Student: What surface does this minibinder cover on its target, the phycobilisome degradation protein NblA from Oscillatoriales?

Target: MMILDAIYQFPNLTVTDIFSHIYSVGRITQRDRQFIKVALLEQDLSDEEITLIDRLVYAVRRGWLQMID

Starting binder: SYNRLGLLWLLDLIRSALKKFAKGLPDKKKEIKKLLKKVDKLDKELRKEKKAKKAAGEDVQAVDEEAVDAVEELYEGAYGYLLERKAAKKAAQ

Computed backbone of the complex, before any changes:
Amino acid sequence: MMILDAIYQFPNLTVTDIFSHIYSVGRITQRDRQFIKVALLEQDLSDEEITLIDRLVYAVRRGWLQMID
Amino acid sequence: SYNRLGLLWLLDLIRSALKKFAKGLPDKKKEIKKLLKKVDKLDKELRKEKKAKKAAGEDVQAVDEEAVDAVEELYEGAYGYLLERKAAKKAAQ
Repeated sequence: MMILDAIYQFPNLTVTDIFSHIYSVGRITQRDRQFIKVALLEQDLSDEEITLIDRLVYAVRRGWLQMID
Repeated sequence: SYNRLGLLWLLDLIRSALKKFAKGLPDKKKEIKKLLKKVDKLDKELRKEKKAKKAAGEDVQAVDEEAVDAVEELYEGAYGYLLERKAAKKAAQ
């Protein structure tokens, strides 16, 4: 199942929901990374969502999140 | 601090953003394509180094400061175009 198809199977999930989950578990998986990529490419993200992406990048830079393959 | 997986992820994010910004900022398309070429070059270098380190039995996740600095410079450039796109979209409302 492609990441885009998974997003459409769970229509109540938002970018905010995915980011909240990432921070709560302290891990960013390959599925999370693909979701963010698809959202950036296919959606007009709000200013809040863009800020969340920038904060996520900063957290990765600081080593606060574990990158999981 | 970044490791190789983190830098490769950041490059993929930058590439996706720049492709979208090129569509939304046609007068900046040529400049954005130049950045995309730099993204692809760094991606290739990081993957080539990963393969070399694996063959040498070294830590495949370790990256040098020069690679981190180069990717961070590209991120800052992409963030500048993000701000331009937001301003252009707001002006069209």

Tutor: A mostly helical face, where the target's hydrophobic L40, I50, V57 and M67 lie among its charged K37, D47, D54 and R61. The binder covers it with helices 1 and 3. All structures and effects on binding here are computed predictions, not laboratory measurements.

Student: What does the first step, W9Q/L10K/Y79H, do to the binder?

Tutor: On helix 1, W9 touches target I28, R33, L56, V60 and M67, and L10 touches target V57. On helix 3, Y79 meets target D54. The variant is predicted to bind far worse. It has no reliable placement, plausibly because hydrophobic contact is lost.

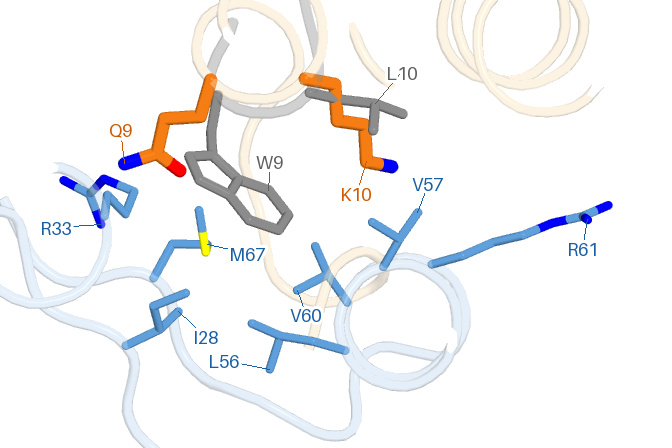
W9Q/L10K overlaid on the earlier pose near target I28, V57 and M67, with old side chains gray, new ones orange and target residues blue. Dashes in these pictures mark polar contacts in a single prediction; only those that persist from model to model count as bonds in the text.

Student: And Y75L/Y79F?

Tutor: Both tyrosines lie against target D54; Y75, also on helix 3, hydrogen-bonds to it and touches target V57. This pair is predicted to weaken binding. F79 still meets D54, but L75 keeps only V57, so the lost hydrogen bond may matter.

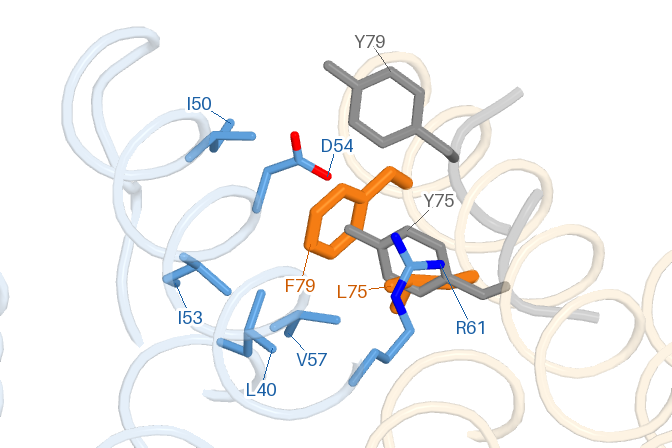
Y75L/Y79F beside target D54 and V57.

Student: What about W9F/K86N?

Tutor: W9 occupies the patch around target I28, while K86, on helix 3, touches target I50 and forms a salt bridge with target D47. The result is expected to be a stronger binder and becomes the current lead. F9 keeps most of the patch, N86 hydrogen-bonds to D47, and binder S16 gains a hydrogen bond to the backbone of target K37. Which mutation helps is unclear.

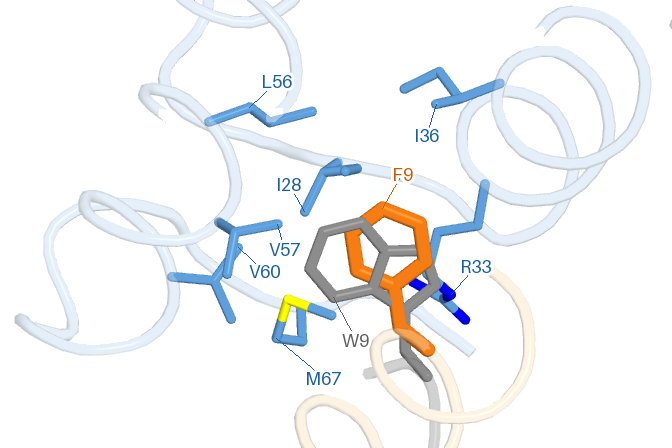
W9F among target I28, R33, L56 and M67.

Student: How does S1K/Y2W/S16Y fare?

Tutor: S1, at the binder's tip, shares a backbone hydrogen bond with target R61. On helix 1, Y2 touches target V60 and R61, and S16 sits against target K37, L40 and L41. Binding is predicted to weaken sharply. No dependable pose emerges; perhaps tyrosine is too bulky for serine's place.

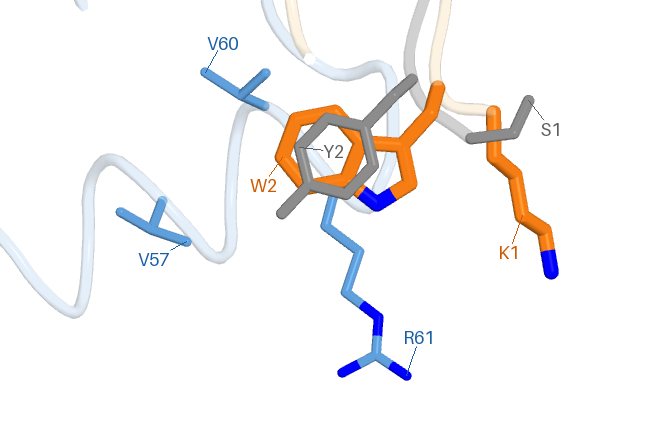
S1K/Y2W near target V60 and R61.

Student: And F9K/N86L?

Tutor: F9 fills the patch around target I28, and N86 bonds to target D47. This design is predicted to bind much worse. Its placement is uncertain, but a charge probably suits that largely hydrophobic patch poorly, and leucine cannot replace the hydrogen bond.

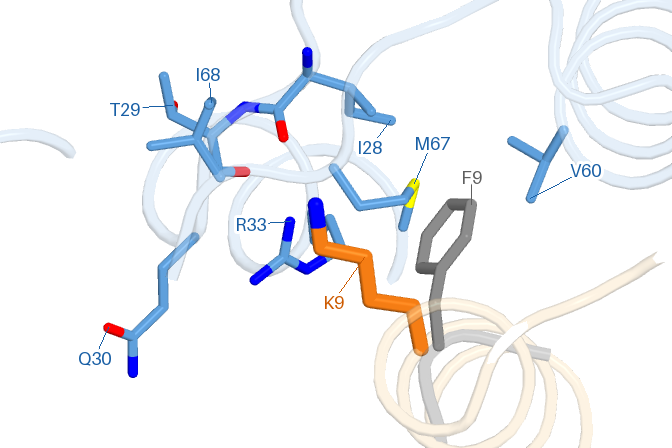
F9K overlaid on the earlier pose near target I28, R33 and M67.

Student: What about S16L alone?

Tutor: S16 hydrogen-bonds to the backbone of target K37. The variant is expected to be a much weaker binder. Its pose is unresolved, but the result suggests this spot needs a small side chain, a hydrogen bond, or both.

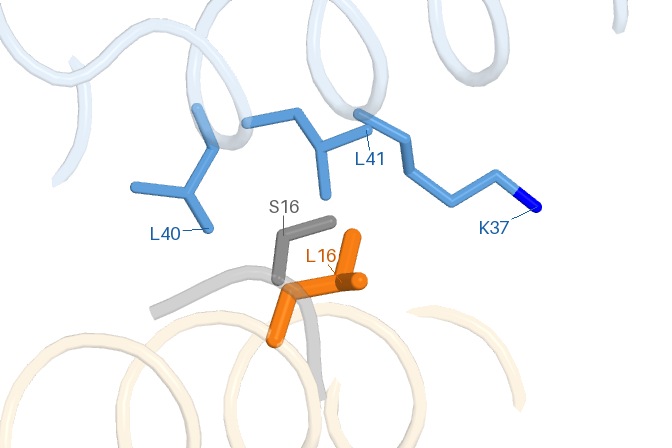
S16L beside target K37, L40 and L41.

Student: What happens with F9L/K20S/K89I?

Tutor: F9 sits by target I28. K20, on helix 1, bonds to the target backbone at L40, L41 and Q43, and K89, on helix 3, pairs with target D44. Together the mutations are predicted to weaken binding greatly. No trustworthy pose remains, and any of the three losses could be responsible.

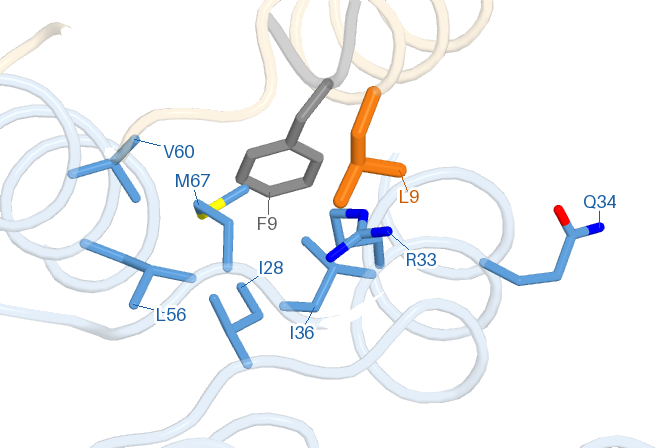
F9L overlaid on the earlier pose near target I28, R33 and L56.

Student: And D12Q/N86I/K89N?

Tutor: D12, on helix 1, forms a salt bridge with target K37, while N86 and K89 reach target D47 and D44. The variant is predicted to bind far worse. It cannot be placed reliably, perhaps because two salt bridges and a hydrogen bond go at once.

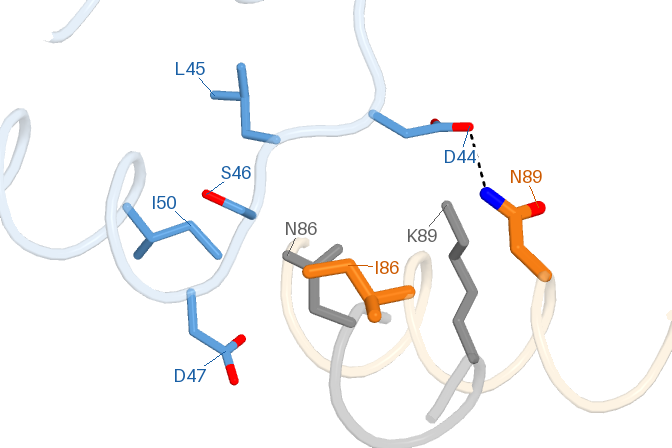
N86I/K89N near target D44 and D47.

Student: What does Y79F do by itself?

Tutor: In the current lead, Y79 touches target I50 and D54. Removing its hydroxyl is predicted to strengthen binding, and this becomes the current lead. F79 additionally reaches target L40 and I53, so a nonpolar ring seems to suit this pocket. That points to Y75L as the likely problem in the earlier pair.

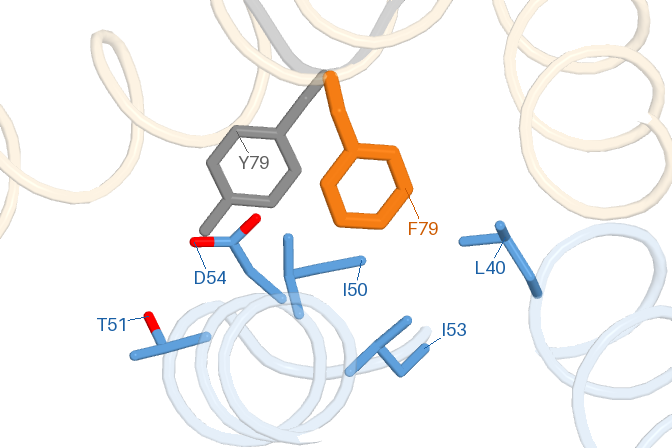
Y79F among target L40, I50, I53 and D54.

Student: How about A70I/Y75W?

Tutor: A70, on helix 3, has no consistent target contact; Y75 bonds to target D54 and touches V57. Predicted binding is about the same, so the current lead stays. I70 also lacks a steady partner. W75 keeps the bond and adds target I53, but binder S1 and Y2 lose contacts, possibly offsetting the gain.

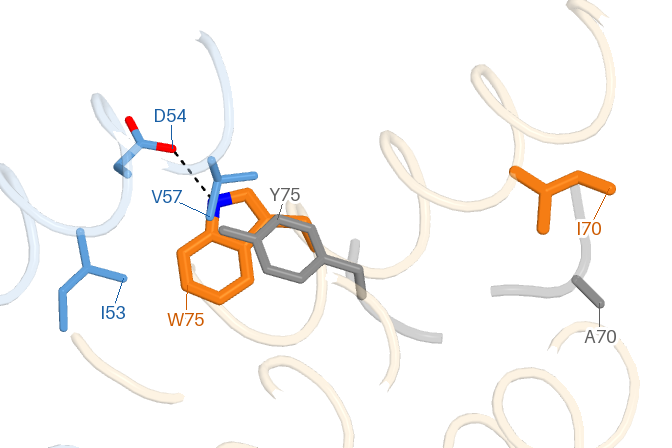
A70I/Y75W with target I53, D54 and V57.

Student: And L5E?

Tutor: L5, on helix 1, rests against target M67 and D69. This is expected to be a far weaker binder. E5 keeps only M67, and its negative charge may be repelled by D69.

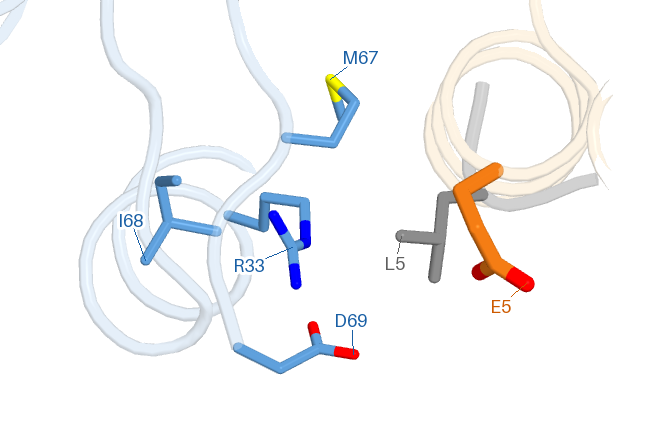
L5E near target M67 and D69.

Student: What does Y2Q/L13W do?

Tutor: Y2 touches target V60 and R61, and L13, on helix 1, touches target K37 and L40. The pair is predicted to weaken binding severely. There is no convincing pose; tryptophan may be too large for this central position.

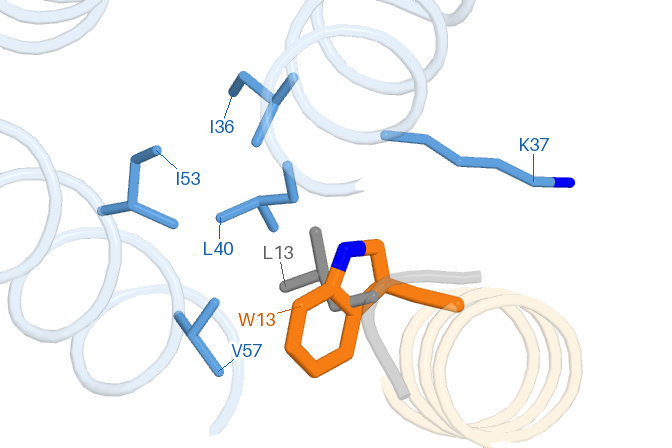
L13W near target I36, K37 and L40.

Student: And L5R?

Tutor: That again replaces the leucine beside target M67 and D69. It is predicted to bind worse. R5 keeps both contacts and adds a salt bridge with D69, while binder F79 loses target D54. These contacts don't readily explain the decline.

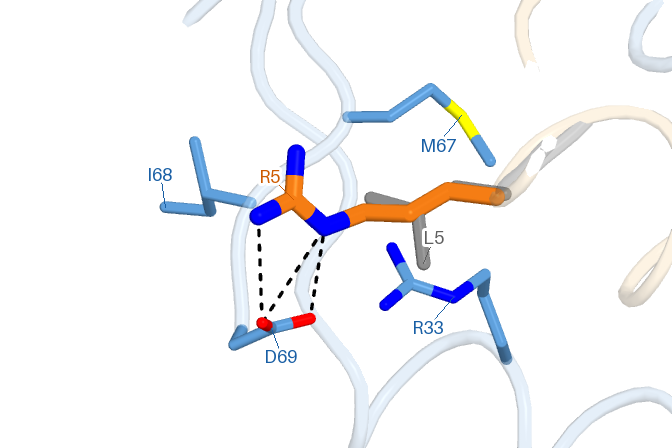
L5R beside target M67 and D69.

Student: What about L5D/N86K?

Tutor: L5 meets target M67 and D69, and N86 lies against target D47. The variant is expected to be a much weaker binder. K86 regains its salt bridge with D47, touches target I50 and bonds to the backbone of target L45. D5 keeps only M67, so, as with L5E, the negative charge is suspect.

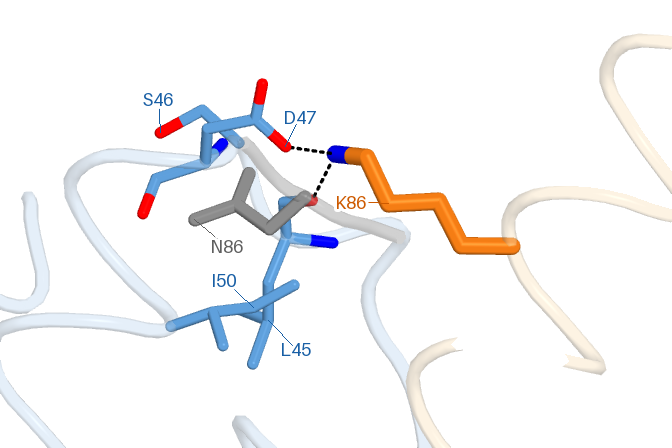
N86K near target L45, D47 and I50, with the old binder overlaid on the new pose.

Student: How does L13E/K90R fare?

Tutor: L13 covers target K37 and L40, and K90, on helix 3, pairs with target E48. This step is predicted to weaken binding drastically. The pose is undetermined, but burying a charge against L40 seems costlier than exchanging two basic residues.

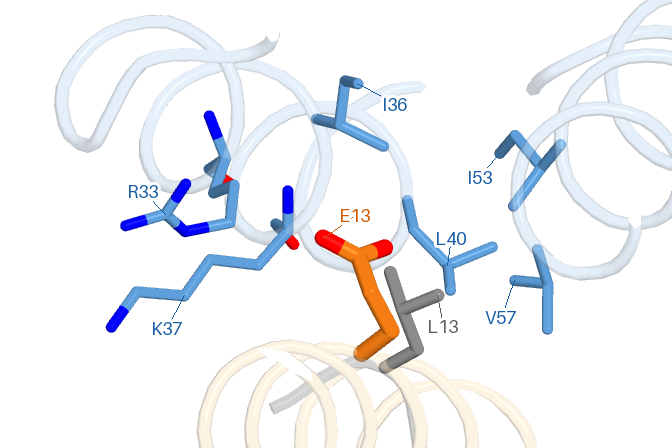
L13E overlaid on the earlier pose near target K37 and L40.

Student: And L5D/F79K?

Tutor: L5 touches target M67 and D69; F79 sits among target L40, I50, I53 and D54. The design is predicted to bind far worse. The pose shifts, D5 only grazes M67, and K79 forms a salt bridge with D54 but abandons the hydrophobic residues. Both mutations probably sacrifice useful packing.

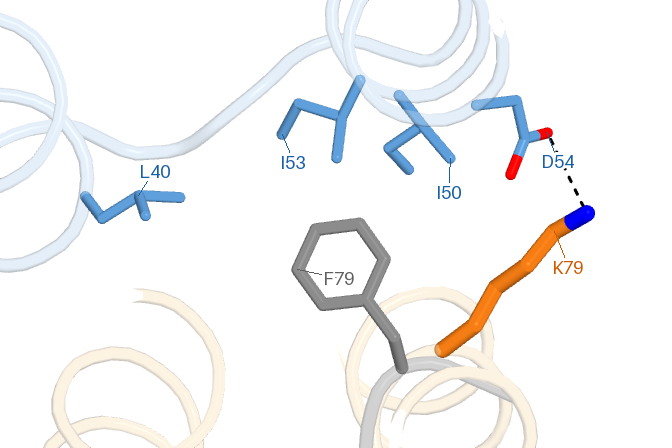
F79K near target L40, I50, I53 and D54.

Student: What happens with F9W/Y75W/N86K?

Tutor: F9 touches target I28, R33 and L56, Y75 meets target D54 and V57, and N86 meets target D47. This combination is predicted to bind better and becomes the current lead. In a shifted pose, W9 spans target I28, R33, I36, V60 and M67. W75 keeps the D54 hydrogen bond and adds target L40 and I53, while K86 engages target L45, D47 and I50. The larger side chains may work together, since no gain can be assigned to one alone.

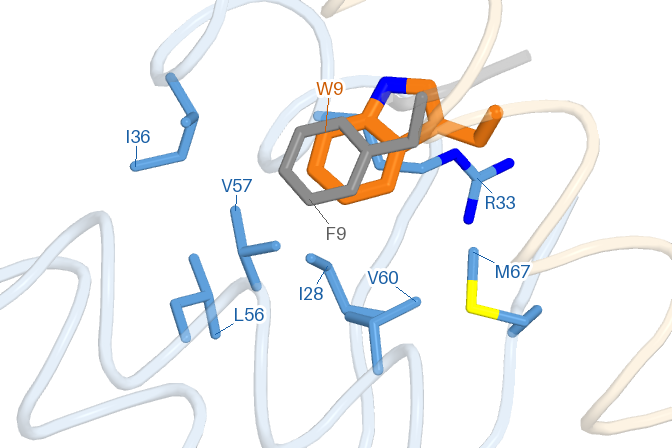
F9W among target I28, R33, I36, V60 and M67.

Student: And L10M/E72D/L83M?

Tutor: L10 touches target V57, V60 and R61. On helix 3, E72 lies along R61 in a salt bridge, and L83 brushes target I50. The result is expected to be a far weaker binder. M10 loses V60, D72 keeps only the salt bridge, M83 stays marginal, and binder W75 loses target L40. Looser packing may contribute, though these small changes hardly explain so large a drop.

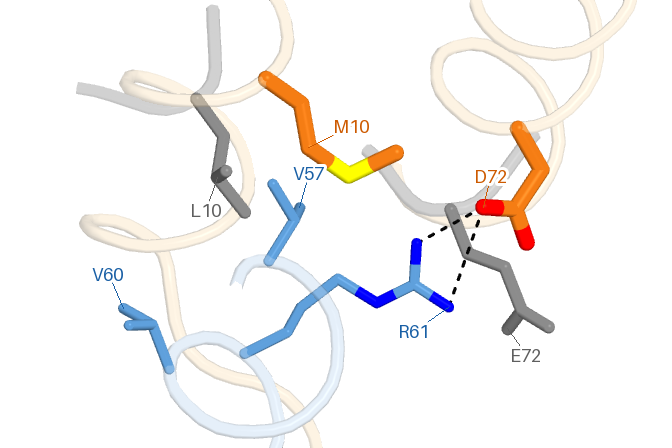
L10M/E72D near target V57, V60 and R61.

Student: Which design is best overall?

Tutor: The one from the F9W/Y75W/N86K step, predicted to bind far better than the start. Positions 9 and 86 are back to their original residues, so the net change is Y75W/Y79F.

Final binder: SYNRLGLLWLLDLIRSALKKFAKGLPDKKKEIKKLLKKVDKLDKELRKEKKAKKAAGEDVQAVDEEAVDAVEELWEGAFGYLLERKAAKKAAQ

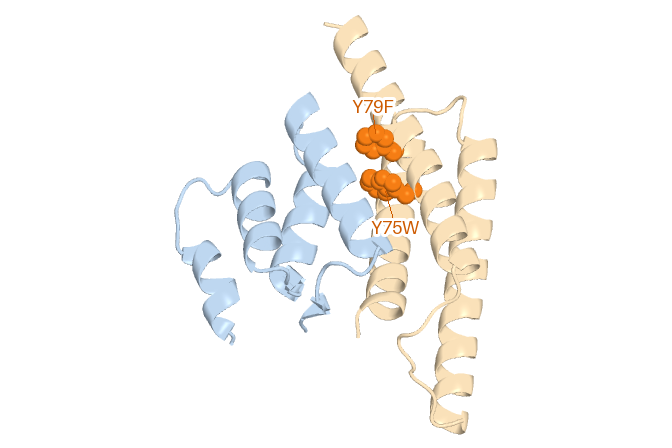
The final complex, with the target pale blue, the binder pale orange and the Y75W/Y79F side chains as orange spheres.

Student: So what does this target want from a binder?

Tutor: The predictions favor a hydrophobic core: an aromatic ring at binder position 9 facing target I28 and M67, leucines at 5, 10 and 13, and phenylalanine at 79 by target I50. At 75 they favor a ring that can hydrogen-bond to target D54, with tryptophan doing best alongside binder W9 and K86.

Around that core, they favor a small serine at 16 and complementary charges, with binder D12, K20, E72 and K86 facing target K37, E42, R61 and D47. They argue against charge at 5, especially negative, and against leucine at 16. Charges at 9, 10, 13 or 79 and extra bulk at 13 also look unfavorable, though that evidence comes only from combined mutations.